# An antibody Fv against ribosomal protein uS8

The antibody covered a surface of bacterial small ribosomal subunit protein uS8 that ran from a helical patch across several strands to their arginine-rich loops. Every structure here was computed, and every statement about binding is a prediction drawn from the modeled interface, not a measurement.

Target sequence: MMTDPISDMLARIRNAALARHDRAEMPHSHVKQHIAAVLKAEGFLDDVRVSEGEGRKTLTLVMRYGRDRASAIDGVRRISAPGRRVYVRFDRIPRVRSGMGISILSTSRGVMTDRQAREQRVGGELLCEVW

Starting antibody: VH: QVQLVQSGAEVKKPGASVKVSCKGSGYKFEFNIIHWVRQAPGQRLEWIGEINPLFEVPYYNQKFKGRVTLTVDISASTAYMELSSLRSEDTAVYYCARIKPPDGDEDDTDVWGQGTLVTVSS VL: DVVMTQSPLSLPVTPGEPASISCRSSQSLLDSNGNTMLNWYLQKPGQSPQLLIYGASNRASGVPDRFSGSGSGTDFTLKISRVEAEDVGVYYCMQLIQGPHTFGQGTKVEIK

A model of the two together, with the target as the first chain:
């Protein structure tokens, strides 16, 4: 149905952060849940929740703001696209914002950060960047 | 042991549809793209499309647009390719494959199914 | 679409002698991360394709060292230093730089 659910997810995150909303909601999918879990573990989100009603699941991201109401997420960027995949070896994963951001990869062992991929010595598809 | 096991050979009439299954085992099915490739008798390999189970969003070779549907059932570790409006030139061996991207020097390699012969004849 | 052109299309060889197969692409296969998006496959008679070389020059696990790949940009070569009887079959190059992914015509290697 949706041609790029990651692009949709990132747009909803960006819009929520700009509007300083407490939450961003979206239709659930496996890839979105995995990305959200990485974002939470890295401190970009306060919480990730999944709810179900009428046979459909909703993914809710609890946005994180600092003491001055600045979003923990400064920016997001979609890298790989369905029609033109972007793969990277573990030793060639680009640094995001000189190490102040992360990239999120889909690897044969799971969805993980650039640091985790380097530690595990796995490459994969470079999904997006978050800073 | 990493395997892709495909459904058996099929004989179809023109205008019918065929659905080939591809069951993966021995690896994390959800995180690995499945490609579909066919080979008509005496012809080169031809890429049909791919689906990443994580996204469940397929990408197709435009040559097959409107006739091919790729799906997955993650809980069954199975990918499916359905080809409709069959023609005699669709007679081919159809493969599913996990194709190694240039993403490093880990232990992963290509895994190809055994192939499924689809014969389309009057 | 990226067009992949192989030569020769037929390659009779004597066991123990070298063989060389060329593959040319209609555009560069080098991606923005420095990866060369080219794989080489051998399809033995009656079998599924098997990966020999990925990323133009990296031997896949279990592939004998008599197989080597080289090249960059648009021109690629697969070499077999000493052909063995088990090496007969059709060799394909495949580009992975963009969809639709495409294969060369194949090079049939056979013992003469």
């Amino acid at each position: 149905m949706m041609t790029d659910p990651i692009s949709d997810m990132l747009a909803r995150i960006r819009n929520a952060a700009l509007a300083r909303h407490d939450r961003a909601e979206m239709p659930h999918s496996h890839v979105k849940q995995h990305i959200a879990a990485v974002l939470k573990a890295e401190g970009f989100l306060d919480d990730v929740r999944v709810s179900e009603g009428e046979g459909r699941k909703t993914l809710t991201l609890v946005m994180r703001y600092g003491r001055d109401r600045a979003s923990a997420i400064d920016g997001v960027r979609r890298i790989s696209a369905p029609g033109r995949r972007v793969y990277v070896r573990f030793d060639r994963i680009p640094r995001v914002r000189s190490g102040m951001g992360i990239s999120i990869l889909s690897t044969s062992r799971g969805v993980m950060t650039d640091r985790q991929a380097r530690e595990q010595r796995v490459g994969g598809e470079l999904l997006c960047e978050v800073w | 042991q990493v395997q892709l096991v495909q459904s058996g050979a099929e004989v179809k009439k023109p205008g019918a549809s065929v659905k080939v299954s591809c069951k993966g085992s021995g690896y994390k099915f959800e995180f690995n793209i499945i490609h579909w490739v066919r080979q008509a008798p005496g012809q080169r390999l031809e890429w049909i499309g791919e689906i990443n189970p994580l996204f469940e969003v397929p990408y197709y070779n435009q040559k097959f647009k409107g006739r091919v549907t790729l799906t997955v059932d993650i809980s069954a570790s199975t990918a499916y390719m359905e080809l409709s409006s069959l023609r005699s030139e669709d007679t081919a061996v159809y493969y599913c494959a996990r194709i190694k991207p240039p993403d490093g020097d880990e232990d992963d390699t290509d895994v190809w199914g055994q192939g499924t012969l689809v014969t389309v004849s009057s | 679409d990226v067009v992949m052109t192989q030569s020769p299309l037929s390659l009779p060889v004597t066991p123990g002698e070298p063989a060389s197969i060329s593959c040319r692409s209609s555009q560069s296969l080098l991606d923005s991360n420095g990866n060369t998006m080219l794989n080489w496959y051998l399809q033995k008679p009656g079998q599924s394709p098997q990966l020999l070389i990925y990323g133009a020059s990296n031997r896949a696990s279990g592939v004998p060292d008599r197989f080597s790949g080289s090249g960059s940009g648009t021109d690629f070569t697969l070499k077999i230093s000493r052909v063995e009887a088990e090496d007969v079959g059709v060799y394909y190059c495949m580009q992975l730089i963009q969809g639709p992914h495409t294969f060369g015509q194949g090079t049939k290697v056979e013992i003469k």

Numbering is sequential along each chain. Each round applied one or two swaps to the baseline, the best design up to that point.

## 1. Heavy-chain D103W

Heavy-chain D103W, in CDR-H3, made predicted affinity much higher and set a new baseline. Aspartate had only grazed the target, whereas tryptophan lay against target Y87, G123 and G124. Glycines leave the backbone exposed, which probably suited a broad, flat ring.

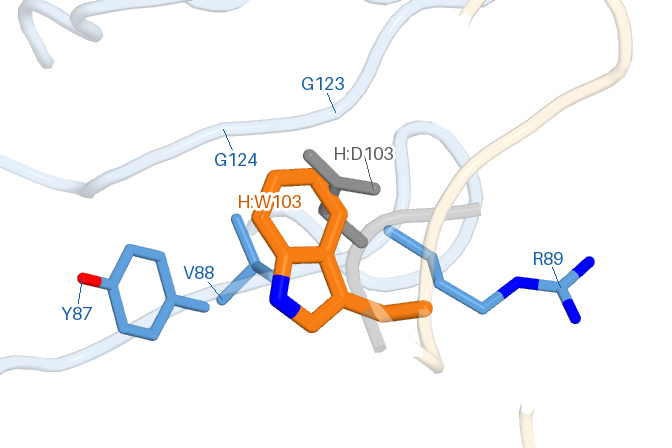
Heavy-chain D103W near target Y87, G123 and G124, with the old side chain gray, the new one orange and target residues blue. In every panel, a dashed line is a polar contact in that particular model; the text follows the consensus of the predictions, so the two can differ.

## 2. Heavy-chain D107A and light-chain N33M

Heavy-chain D107A (CDR-H3) with light-chain N33M (CDR-L1) was computed to be favorable, and both were kept. Alanine replaced a salt bridge to target R109 with simple packing. Methionine gave up a hydrogen bond to the target Y87 backbone and stretched along target V86, Y87 and V88. That nonpolar contact may have outweighed the lost polar bonds, though neither swap was tested alone.

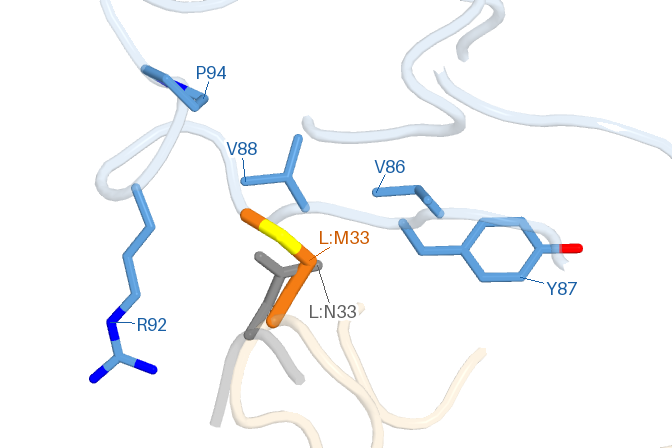
Light-chain N33M beside target V86, Y87 and V88.

## 3. Heavy-chain W103G and light-chain N35L

With heavy-chain W103G and light-chain N35L (CDR-L1), the antibody was less likely to bind, by the model. Glycine merely skimmed the patch that tryptophan had covered. Leucine touched target Y87 and R89 but could not keep asparagine's hydrogen bond to the Y87 backbone. Either loss could have mattered, and the baseline stood.

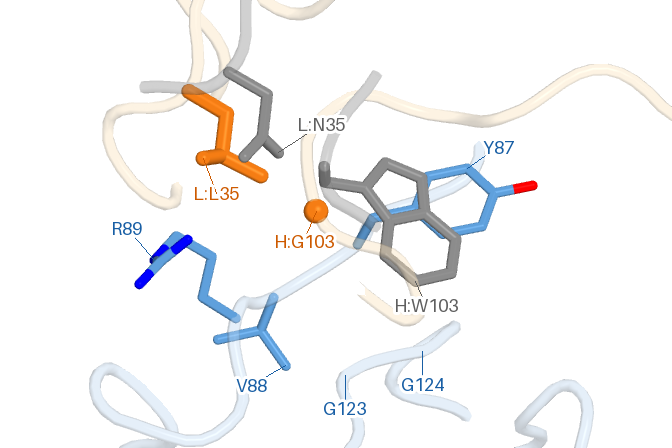
Heavy-chain W103G and light-chain N35L around target Y87, R89 and G123.

## 4. Heavy-chain F31Y and N32H

Predicted affinity was far lower after heavy-chain F31Y and N32H in CDR-H1. Tyrosine met target R109 but lost phenylalanine's contact with target H34, while histidine dropped the hydrogen bond to the target S108 backbone. Nearby heavy-chain K28 and E30 also lost their hydrogen bonds, to target R109 and H34 respectively, suggesting that the larger pair unsettled the loop.

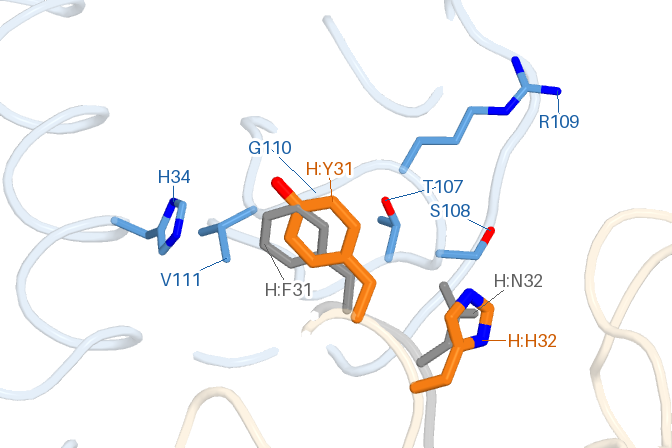
Heavy-chain F31Y and N32H with target H34, S108, R109 and G110.

## 5. Heavy-chain D105S

Heavy-chain D105S, in CDR-H3, left predicted affinity about the same and was not adopted. Both side chains only brushed the target around R121 and V122, so the charge apparently contributed little there.

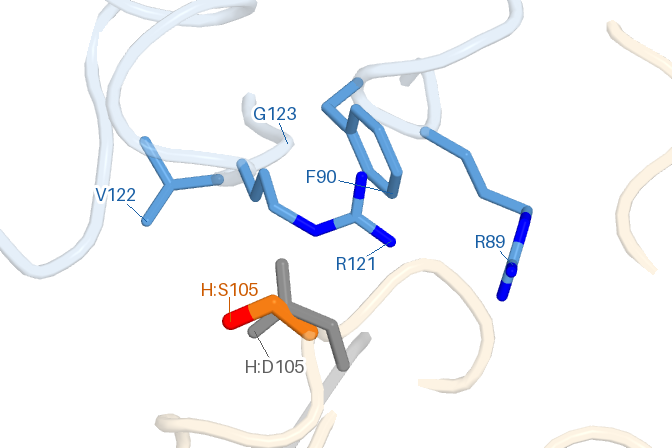
Heavy-chain D105S near target R121 and V122.

## 6. Heavy-chain W103G and light-chain M33N

Pairing heavy-chain W103G with light-chain M33N was computed to be strongly unfavorable. Glycine formed backbone hydrogen bonds with target V88 and R89, and asparagine recovered its bond to the target Y87 backbone. These apparently could not make up for removing two large nonpolar side chains from that strand. Heavy-chain K28 and E30 lost their hydrogen bonds as well.

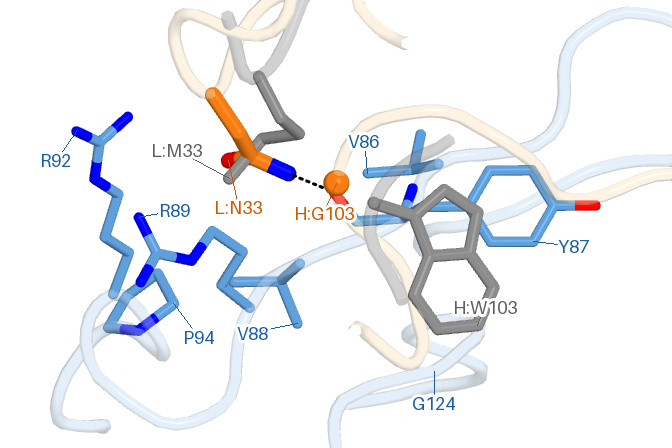
Heavy-chain W103G and light-chain M33N along target V86, Y87, V88 and R89.

## 7. Heavy-chain E30S and N32L

The CDR-H1 swaps heavy-chain E30S and N32L made binding much less likely, by the model. Glutamate had hydrogen-bonded to target H34, while the shorter serine found no lasting partner. Leucine, lacking asparagine's amide, lost the bond to the target S108 backbone and hardly reached that residue. Two polar anchors thus went at once.

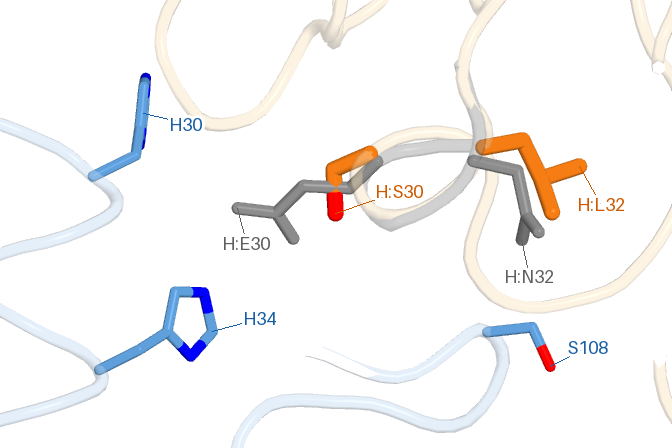
Heavy-chain E30S and N32L with target H30, H34 and S108.

## 8. Heavy-chain E30Y and W103Q

Heavy-chain E30Y and W103Q together gave much lower predicted affinity. Tyrosine kept the hydrogen bond to target H34 and added one to target H30. Glutamine rested on target Y87 and V88 but no longer covered G123 and G124. Losing the tryptophan ring was a plausible cause, although the effects were not separated and heavy-chain K28 also lost its hydrogen bond.

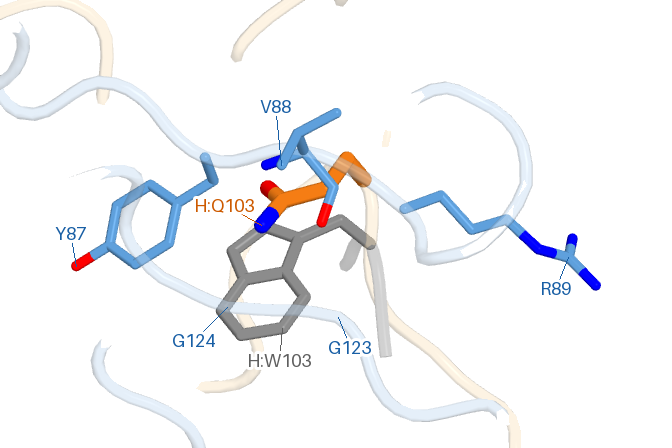
Heavy-chain W103Q beside target Y87, V88, G123 and G124.

## 9. Heavy-chain D105Y and light-chain D31I

The combination of heavy-chain D105Y and light-chain D31I (CDR-L1) was computed to be unfavorable. Tyrosine made firmer contact with target V122, while isoleucine, like the aspartate before it, had no stable contact. The cost may have been indirect: heavy-chain D108 lost its hydrogen bond to target S108, and light-chain M33 left target V86.

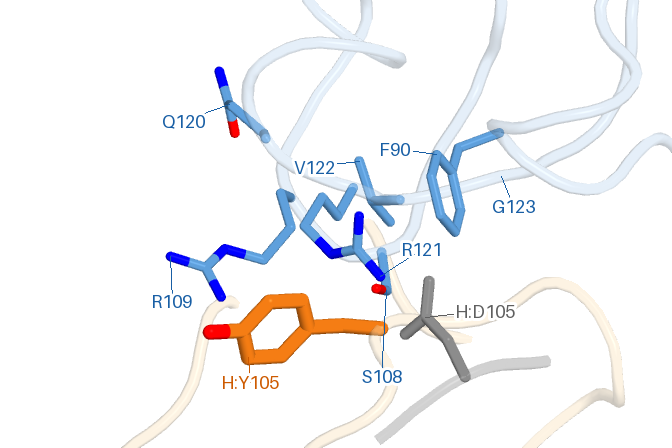
Heavy-chain D105Y near target R121, V122 and G123.

## 10. Heavy-chain E50D and L54K

In CDR-H2, heavy-chain E50D and L54K left the antibody far less likely to bind, by the model. Aspartate preserved the salt bridge to target R85. Leucine had nestled among target H30, V31 and H34, but lysine retained only H34. The antibody shifted on the target and lost CDR-H1 contacts, perhaps because a charge suited leucine's site poorly or the shorter acid pulled on the interface.

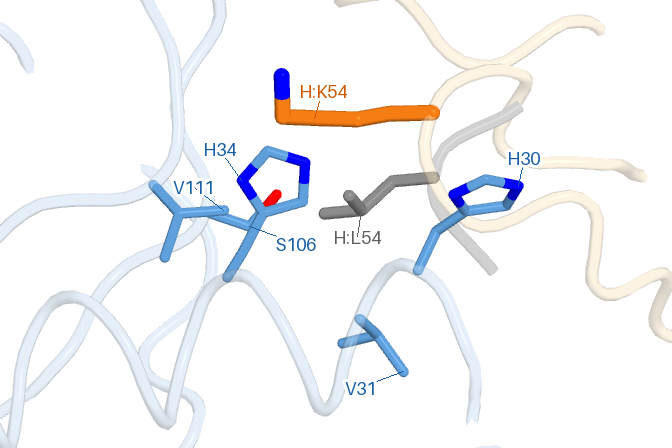
Heavy-chain L54K with target H30, V31 and H34.

## 11. Heavy-chain F31M and light-chain D31F

Heavy-chain F31M with light-chain D31F lowered predicted affinity. Methionine stayed on target S108 and G110 but exchanged target H34 for V111. The new light-chain phenylalanine reached target Y87, which aspartate had not. As in round 9, heavy-chain D108 and light-chain M33 each lost a contact, possibly offsetting that gain.

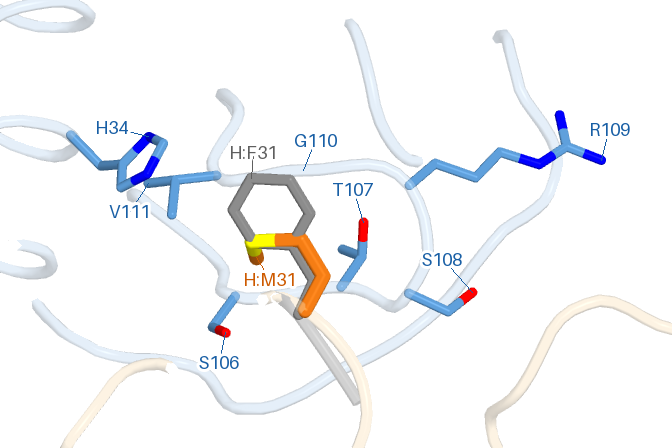
Heavy-chain F31M among target H34, S108, G110 and V111.

## 12. Heavy-chain F31W

On its own, heavy-chain F31W was computed to be unfavorable. Tryptophan kept phenylalanine's partners and added target R109, but heavy-chain K28 came off that arginine and heavy-chain E30 lost its bond to target H34. The bigger ring probably crowded its neighbors.

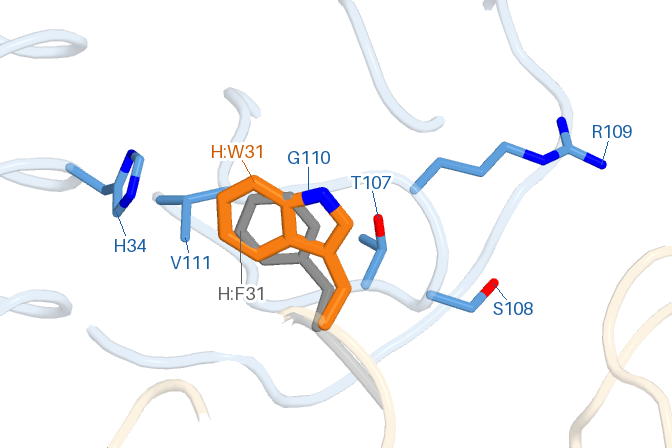
Heavy-chain F31W beside target H34, S108, R109 and G110.

## 13. Heavy-chain W103P and light-chain D31M

After heavy-chain W103P and light-chain D31M, predicted affinity was far lower. Proline touched target Y87 and V88, and methionine made new contact with target V86 and Y87. Packing against target G123 and G124 disappeared, however, and extra contact around Y87 seemed to be no substitute.

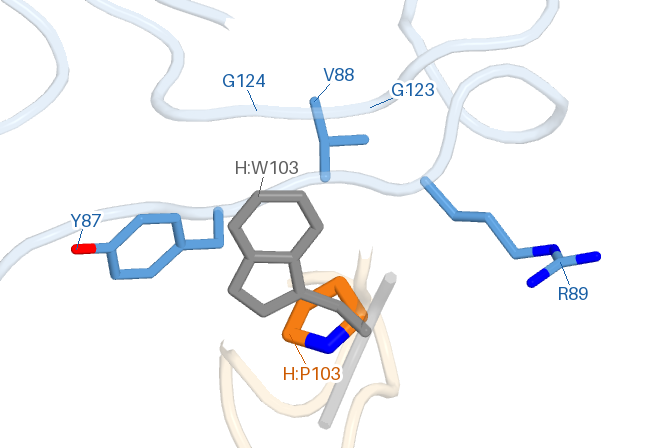
Heavy-chain W103P near target Y87, V88, G123 and G124.

## 14. Heavy-chain E56N and D105G

Heavy-chain E56N (CDR-H2) and D105G made the antibody more likely to bind, by the model, and both entered the baseline. Glutamate's hydrogen bond to target H30 vanished, as did aspartate's glancing contacts around target V122. Neither new residue engaged the target steadily, so the contacts did not explain the gain.

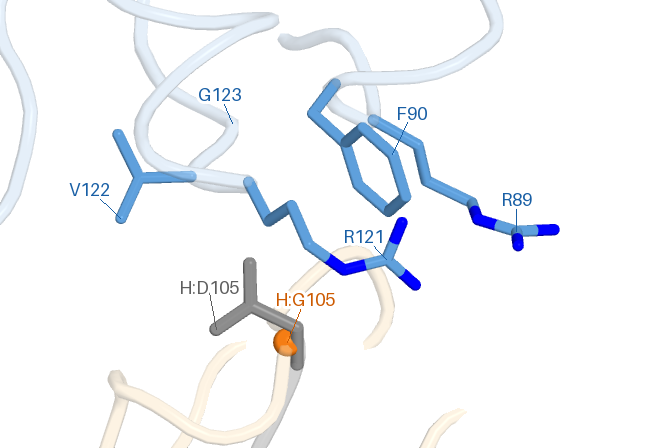
Heavy-chain D105G with target F90, R121, V122 and G123.

## 15. Heavy-chain F55T and light-chain N35D

Against the new baseline, heavy-chain F55T (CDR-H2) with light-chain N35D was computed to be unfavorable. Threonine kept target V31 but lost phenylalanine's reach to target I6. Aspartate traded the bond to the target Y87 backbone for salt bridges with target R89 and R92. The added charge pairs apparently did not repay what was lost.

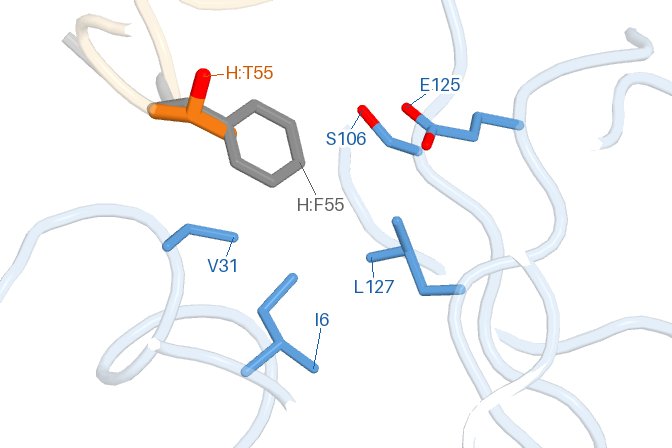
Heavy-chain F55T near target I6, V31 and L127.

## 16. Heavy-chain R98P

Heavy-chain R98P, at the base of CDR-H3, resulted in lower predicted affinity. Arginine had only grazed target S108 and proline made no lasting contact, so direct interactions explained little. Proline may have altered the backbone supporting the loop.

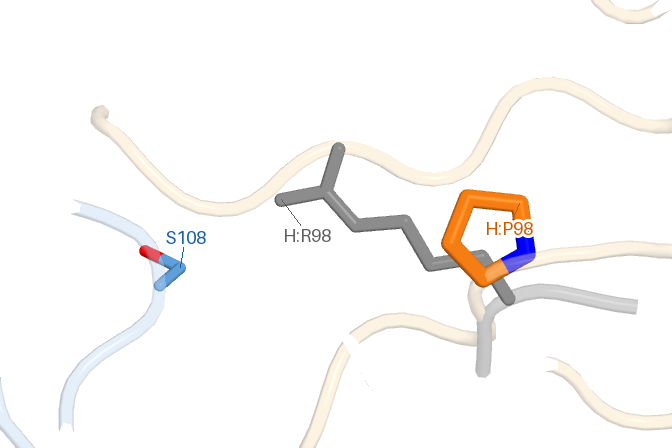
Heavy-chain R98P with target S108.

## 17. Heavy-chain Y59W and light-chain G34D

Heavy-chain Y59W (CDR-H2) plus light-chain G34D (CDR-L1) was computed to be roughly neutral, and the baseline stayed. Tryptophan exchanged a hydrogen bond to target R85 for packing against target P82, perhaps an even trade. Aspartate, like glycine, scarcely met target R92.

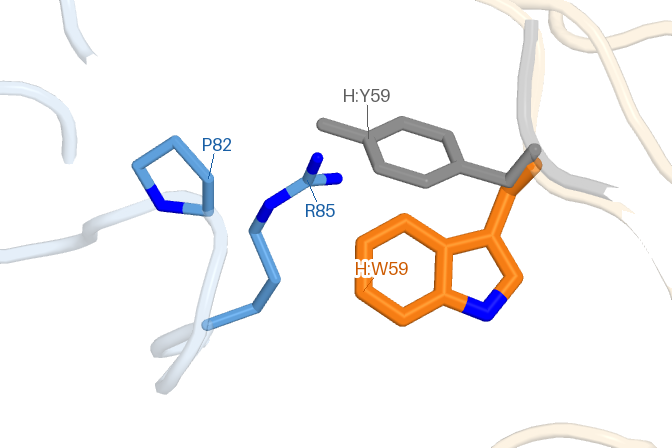
Heavy-chain Y59W beside target P82 and R85.

## The final design and what uS8 wants

The best design came from round 14. It carried heavy-chain E56N, D103W, D105G and D107A with light-chain N33M. Its interface was modeled with confidence, and its predicted affinity was far higher than that of the start.

Final antibody: VH: QVQLVQSGAEVKKPGASVKVSCKGSGYKFEFNIIHWVRQAPGQRLEWIGEINPLFNVPYYNQKFKGRVTLTVDISASTAYMELSSLRSEDTAVYYCARIKPPWGGEADTDVWGQGTLVTVSS VL: DVVMTQSPLSLPVTPGEPASISCRSSQSLLDSMGNTMLNWYLQKPGQSPQLLIYGASNRASGVPDRFSGSGSGTDFTLKISRVEAEDVGVYYCMQLIQGPHTFGQGTKVEIK

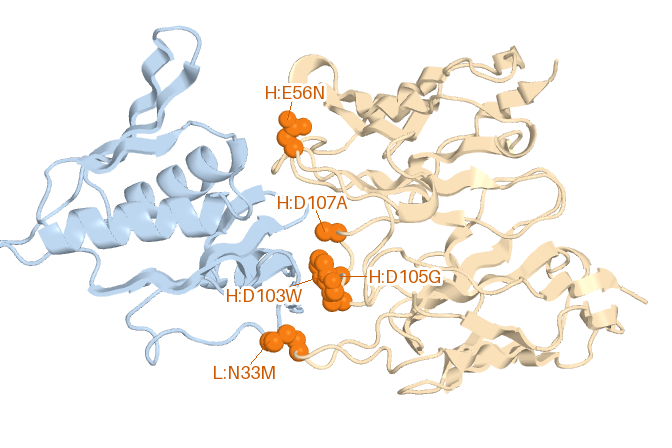
The final complex, with the target pale blue, the antibody pale orange and side chains that differ from the start as orange spheres.

The predictions most clearly favored a large aromatic ring at heavy-chain 103, covering target Y87, G123 and G124. Beside it, they favored designs with a flexible nonpolar light-chain M33 along the strand and a light-chain N35 amide bonded to its backbone.

On the helical patch, the preferred designs kept hydrophobic heavy-chain L54 and F55. In CDR-H1, they kept the medium-sized ring of heavy-chain F31 amid hydrogen bonds from heavy-chain K28, E30 and N32 to target R109, H34 and S108. Apart from heavy-chain 103 and 31, these preferences rested on paired swaps or contacts alone.

The predictions argued against shrinking the tryptophan, enlarging heavy-chain F31, making the hydrophobic CDR-H2 pair polar, or placing proline at heavy-chain 98. They generally favored keeping these anchors over adding contacts or salt bridges at their expense.